The target is an SCP2 sterol-binding domain-containing protein from an Anaerolineae bacterium.

Target sequence: MAVFATSDDFYAVMQVIFDRLIADPGATKDFQSRKMIVRIKGTDPDVEIWLNGKTNPIQASIGPQPGRADLDLLLAVDLLHRILTDQESLRAAFMDGRLKVSGNVFRAMQLADLFRKIEAIYPDVMREQGYAV

Starting nanobody, numbered sequentially along the chain: EVQLVESGGGLVQPGGSLRLSCAASGFTISDAVMAWFRQAPGKEREFVAESTNPRIIYYGASVVGRFTMSRDDSKNTVYLQMNSLRAEDTAVYYCAALRYNGNYRATIYWGQGTLVTVSS

Every structure and change in binding described here is a computed prediction, unconfirmed by measurement.

## Design 1: N53H

What does N53H do to predicted affinity for the target?

Result: It reduces it. In the starting design, our first reference, CDR2 residue Asn53 hydrogen-bonds to the backbone of target Met95. Histidine yields no reliable pose, perhaps because its ring cannot reproduce that bond.

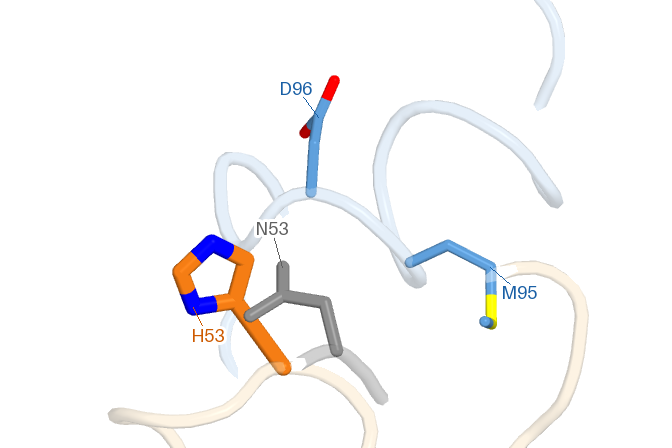
N53H beside target Met95 and Asp96, with the old side chain gray, the new one orange and target residues blue. In every panel, a dashed line is a polar contact in that particular model; the text counts only contacts that most of the models share.

## Design 2: Y104Q

Is Y104Q predicted to bind better than the reference, worse, or the same?

Result: Worse. Tyr104 in CDR3 rests against target Leu90, Phe115, Arg116 and Glu119, and hydrogen-bonds to Glu119. With glutamine the binding mode is uncertain. A flexible, polar side chain probably replaces the ring's broad surface poorly.

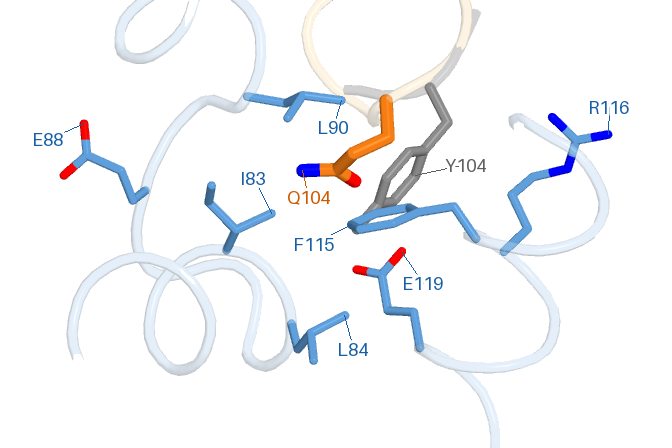
Y104Q with target residues including Leu90, Phe115, Arg116 and Glu119.

## Design 3: N103D

True or false: N103D would outperform the reference in predicted binding.

Result: False, the two roughly tie, and the reference stays. Asn103 in CDR3 touches target Ser89 and Leu90 and hydrogen-bonds to the Leu90 backbone. Aspartate keeps no steady contact, but binder Tyr104 gains one with target Ala112, which may offset the loss.

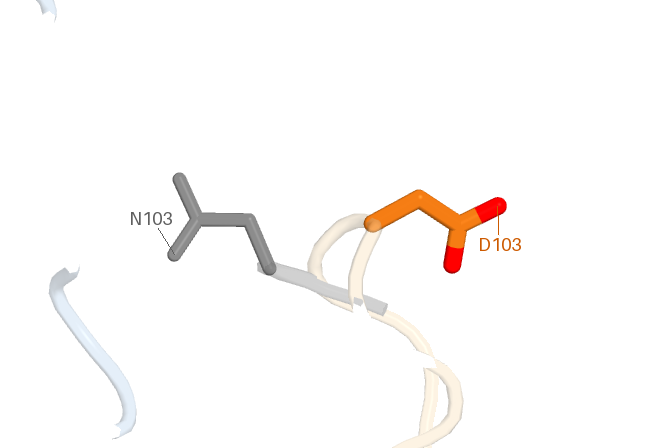
N103D with the old binder laid onto the new pose and no target residue close enough to draw.

## Design 4: T107R

How does T107R affect predicted affinity?

Result: It lowers it. Thr107 in CDR3 has no lasting contact with the target, and the arginine variant cannot be placed with confidence. The contacts do not explain this loss.

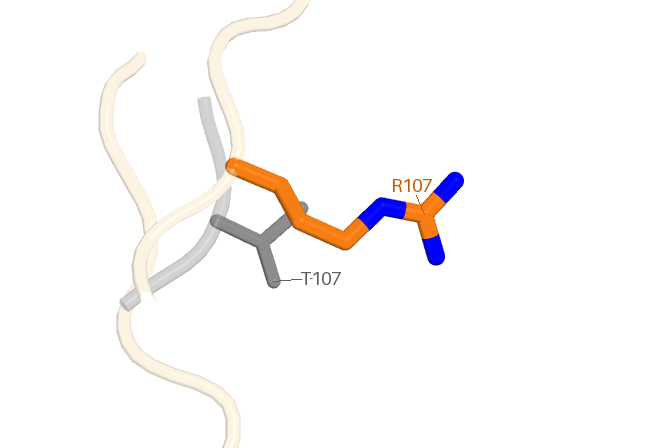
T107R, with no target residue near enough to draw.

## Design 5: Y100D

Is Y100D better, worse or the same in modelled binding?

Result: Worse. Tyr100 in CDR3 lies against target Arg91. An acid might seem a natural partner for arginine, but aspartate gives no dependable pose, suggesting that the ring's packing matters more here than an opposite charge.

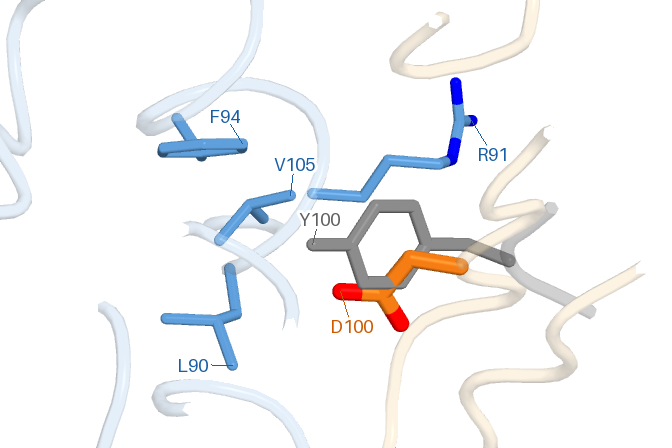
Y100D laid onto the earlier pose, near target Leu90, Arg91, Phe94 and Val105.

## Design 6: Y104I

True or false: Y104I is expected to bind more strongly than the reference.

Result: False, it underperforms. Isoleucine is hydrophobic but shorter and branched, and the complex is left unresolved. Since glutamine also loses here, the site around target Leu90 and Phe115 seems to need a ring's reach or flat shape.

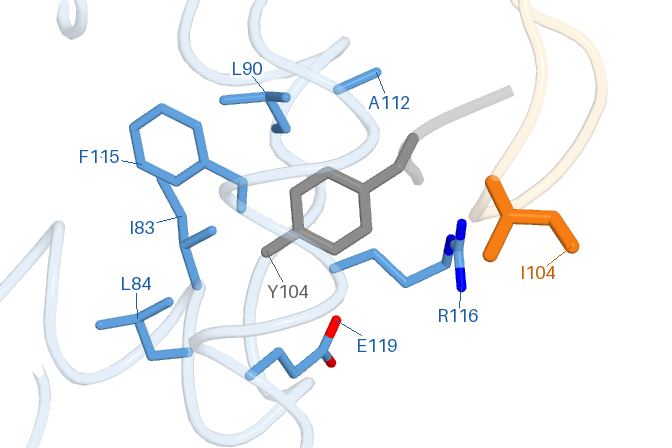
Y104I laid onto the earlier pose, among target residues including Ile83, Leu90 and Phe115.

## Design 7: N103Y

What happens to computed affinity with N103Y?

Result: It falls. No trustworthy pose emerges once tyrosine replaces the binder's compact Asn103. The ring may be too large for a position that reaches the backbone of target Leu90.

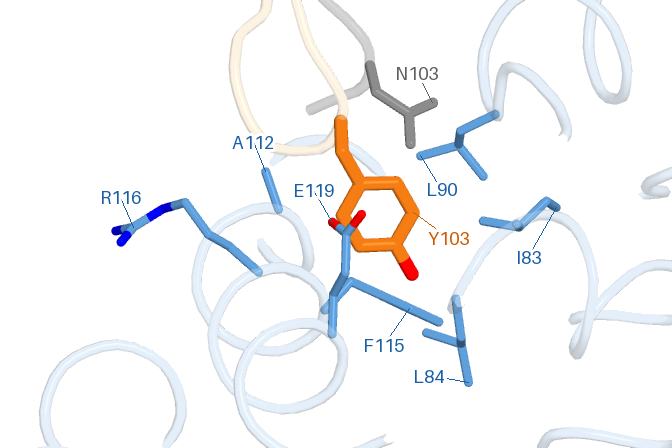
N103Y laid onto the earlier pose, with target residues including Ile83, Leu84 and Leu90.

## Design 8: A106L

Does the prediction make A106L a better binder, a worse one, or an equal?

Result: A worse one. Ala106 in CDR3 touches target Met109. Leucine offers more hydrophobic surface, yet its placement is uncertain, possibly because there is little spare room.

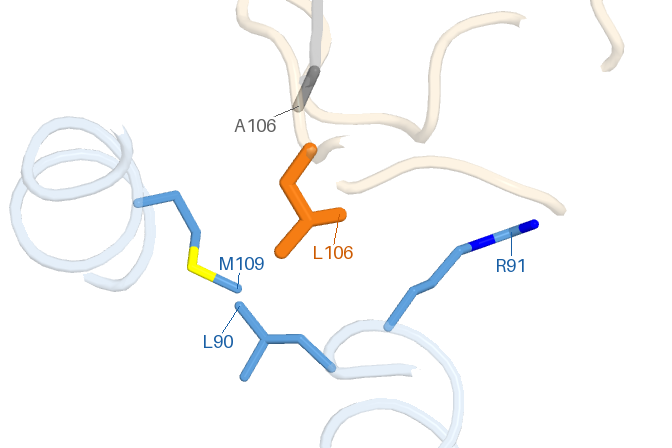
A106L near target Leu90, Arg91 and Met109.

## Design 9: Y104F

True or false: Y104F would beat the reference in predicted binding.

Result: True, and it becomes the reference. Removing the hydroxyl costs the hydrogen bond to target Glu119, but the ring still contacts Leu90, Phe115 and Glu119, and adds Ile83, Leu84 and Ala112. The backbone of Phe104 hydrogen-bonds to target Arg116. A purely nonpolar ring appears to settle into this hydrophobic pocket better than tyrosine, glutamine or isoleucine.

The neighbors adjust too. Binder Asn103 gains hydrogen bonds to the backbones of target Ile83 and Glu88, and binder Arg105 now meets target Arg116, while binder Ala106 leaves target Met109.

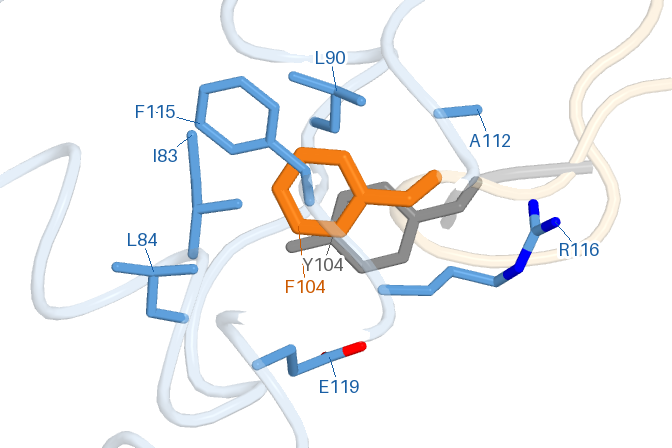
Y104F among target Ile83, Leu84, Leu90, Ala112, Phe115, Arg116 and Glu119.

## Design 10: T52I

What does T52I do to predicted affinity?

Result: It raises it, so the new reference carries T52I and Y104F. Thr52 in CDR2 contacts target Phe94 and Met95, whereas isoleucine contacts Met95 and Val105. Keeping the branched shape while dropping the hydroxyl probably suits these nonpolar neighbors. Binder Leu98 also reaches target Val105, and binder Asn103 loses touch with target Ser89.

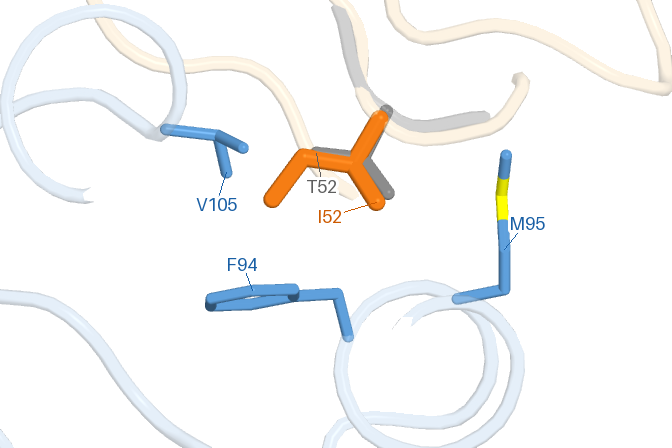
T52I beside target Phe94, Met95 and Val105.

## Design 11: N103D

On this reference, is N103D predicted to be better, worse or the same?

Result: Far worse, with no credible pose. Binder Asn103 now hydrogen-bonds to the backbones of target Ile83, Glu88 and Leu90. Its amide can donate hydrogen bonds to backbone carbonyls, which a charged aspartate side chain cannot. The same change ties in design 3, plausibly because there were fewer bonds to lose.

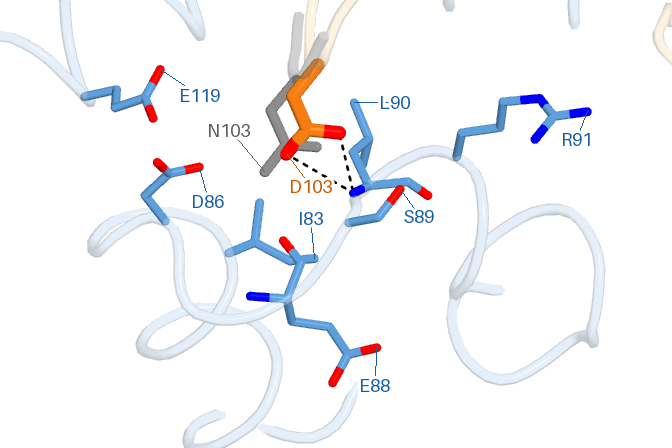
N103D with target residues including Ile83, Glu88, Ser89 and Leu90.

## Design 12: L98F

True or false: L98F would outdo the reference in modelled binding.

Result: False, it falls far behind. Leu98 in CDR3 nestles against target Val105, Phe106 and Met109. Phenylalanine leaves the pose in doubt, and its wider, rigid ring may crowd a patch that leucine already fills.

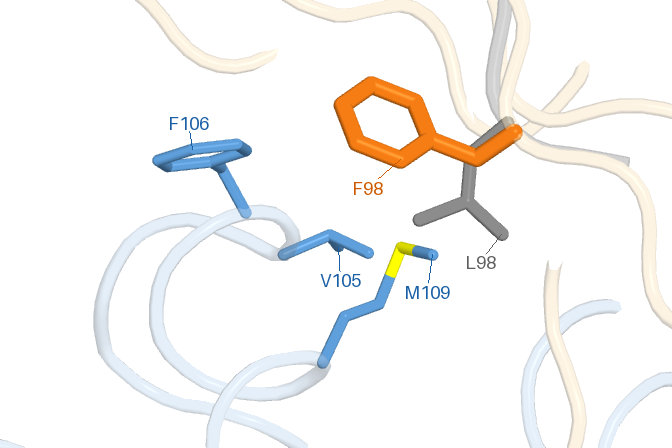
L98F next to target Val105, Phe106 and Met109.

## Design 13: E50L

How does E50L change expected affinity?

Result: It reduces it greatly. Glu50 in CDR2 lies along target Asn104 and Val105 and hydrogen-bonds to the Val105 backbone. Leucine cannot make that side-chain bond and gives no settled complex, so this polar contact likely helps anchor the binder.

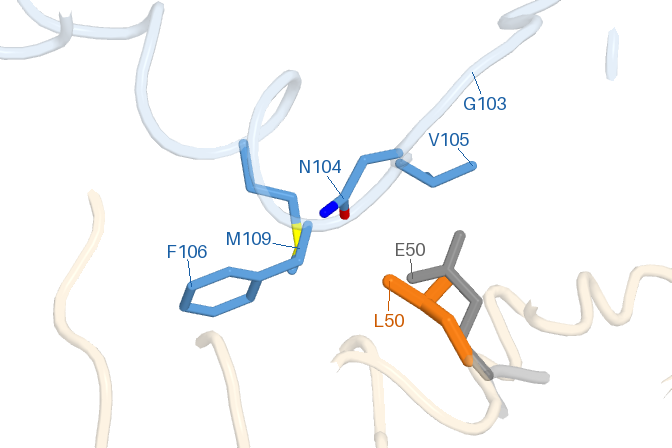
E50L near target residues including Asn104, Val105 and Phe106.

## Design 14: A35F

Is A35F better than the reference in predicted binding, worse, or the same?

Result: Much worse. Ala35 in CDR1 touches target Phe106, as do binder Phe37, Ala96, Leu98 and Ile108. The variant has no reliable placement, perhaps because the added ring takes the space that the target's ring needs.

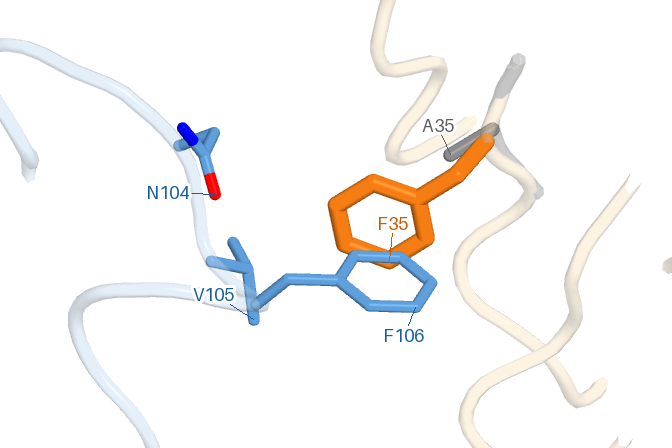
A35F laid onto the earlier pose, by target Asn104, Val105 and Phe106.

## Design 15: R105F

True or false: R105F is predicted to outperform the reference.

Result: False, it does far worse. Arg105 in CDR3 sits against target Arg116 despite their shared positive charge. Phenylalanine removes that apparent repulsion, yet no convincing pose results. The contacts offer no clear reason, though arginines can stack against each other.

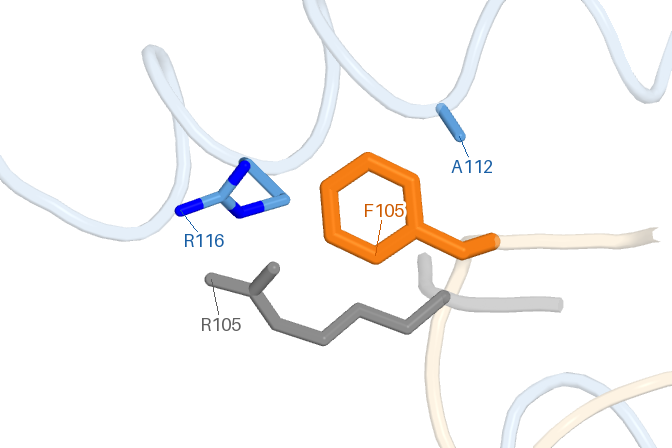
R105F near target Ala112 and Arg116.

## Design 16: Y100F

What does Y100F do to computed affinity?

Result: It raises it, and Y100F joins T52I and Y104F in the reference. Binder Tyr100 by now contacts target Arg91, Phe94 and Met109. Phenylalanine keeps all three and adds Leu90. Together with the loss for aspartate, this suggests a largely nonpolar site that favors a ring without a hydroxyl.

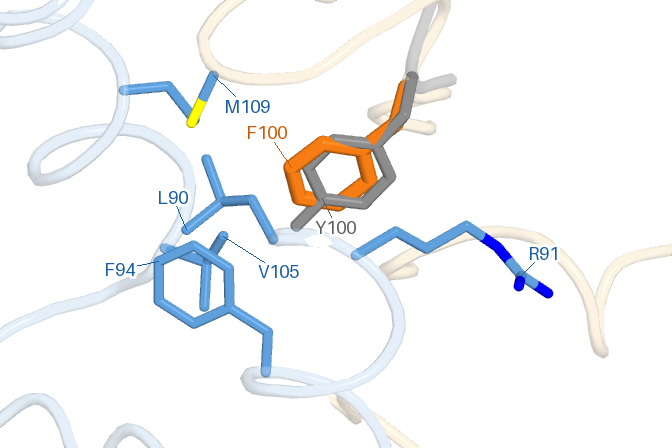
Y100F among target Leu90, Arg91, Phe94, Val105 and Met109.

## Design 17: N103D

With Phe100 in place, is N103D predicted to bind better, worse or the same?

Result: Far worse. Aspartate does find a pose, touching target Ser89 and Leu90 and hydrogen-bonding to Ser89 and the backbones of Leu90 and Arg91. However, it loses asparagine's bonds to the Ile83 and Glu88 backbones, which the new ones apparently cannot replace.

Contacts shift elsewhere as well. Binder Val33 trades target Val105 and Phe106 for Phe94, and binder Glu50 leaves target Asn104. Binder Ile52 gains target Phe94, and binder Phe104 gains packing against target Arg116.

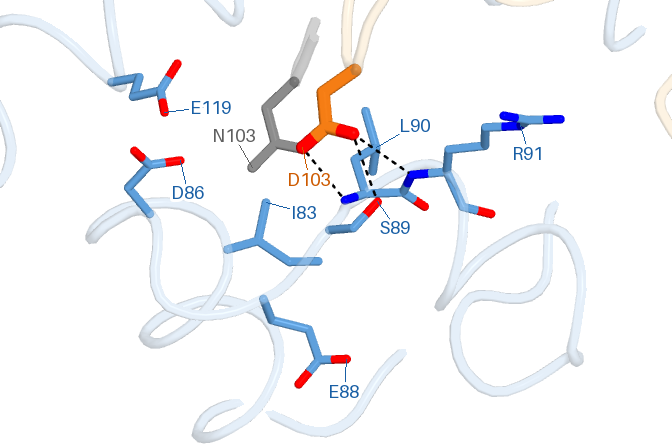
N103D with target residues including Ile83, Glu88, Ser89, Leu90 and Arg91.

## What the predictions favor

The best design is design 16, carrying T52I, Y100F and Y104F. It is predicted to bind far better than the start, with a confidently modelled interface.

Final sequence: EVQLVESGGGLVQPGGSLRLSCAASGFTISDAVMAWFRQAPGKEREFVAESINPRIIYYGASVVGRFTMSRDDSKNTVYLQMNSLRAEDTAVYYCAALRFNGNFRATIYWGQGTLVTVSS

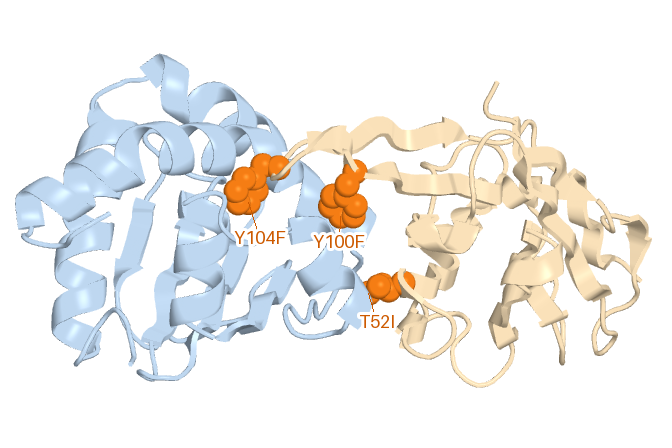
The final complex, with the target pale blue, the binder pale orange and the changed side chains as orange spheres.

The predictions favor nonpolar side chains of well-matched size against this target's helices. Binder position 104 prefers phenylalanine among target Ile83, Leu84, Leu90 and Phe115, and position 100 prefers it against Leu90, Arg91, Phe94 and Met109. Isoleucine suits binder position 52, beside target Met95 and Val105. Around target Phe106, binder Ala35 and Leu98 do better than aromatic replacements.

Polar side chains are favored where they meet the target's backbone: binder Glu50 at Val105, Asn53 at Met95, and Asn103 at Ile83, Glu88 and Leu90. Binder Arg105 is worth keeping despite the like charge nearby. Binder Asp31 forms a modelled salt bridge with target Arg91, though no change tests its value.

In the binder, the predictions argue against the bulkier residues tried at 35, 53, 98, 103, 106 and 107, against losing the rings at 100 and 104, and against giving up backbone hydrogen bonds, especially through aspartate at 103 once asparagine's network has formed.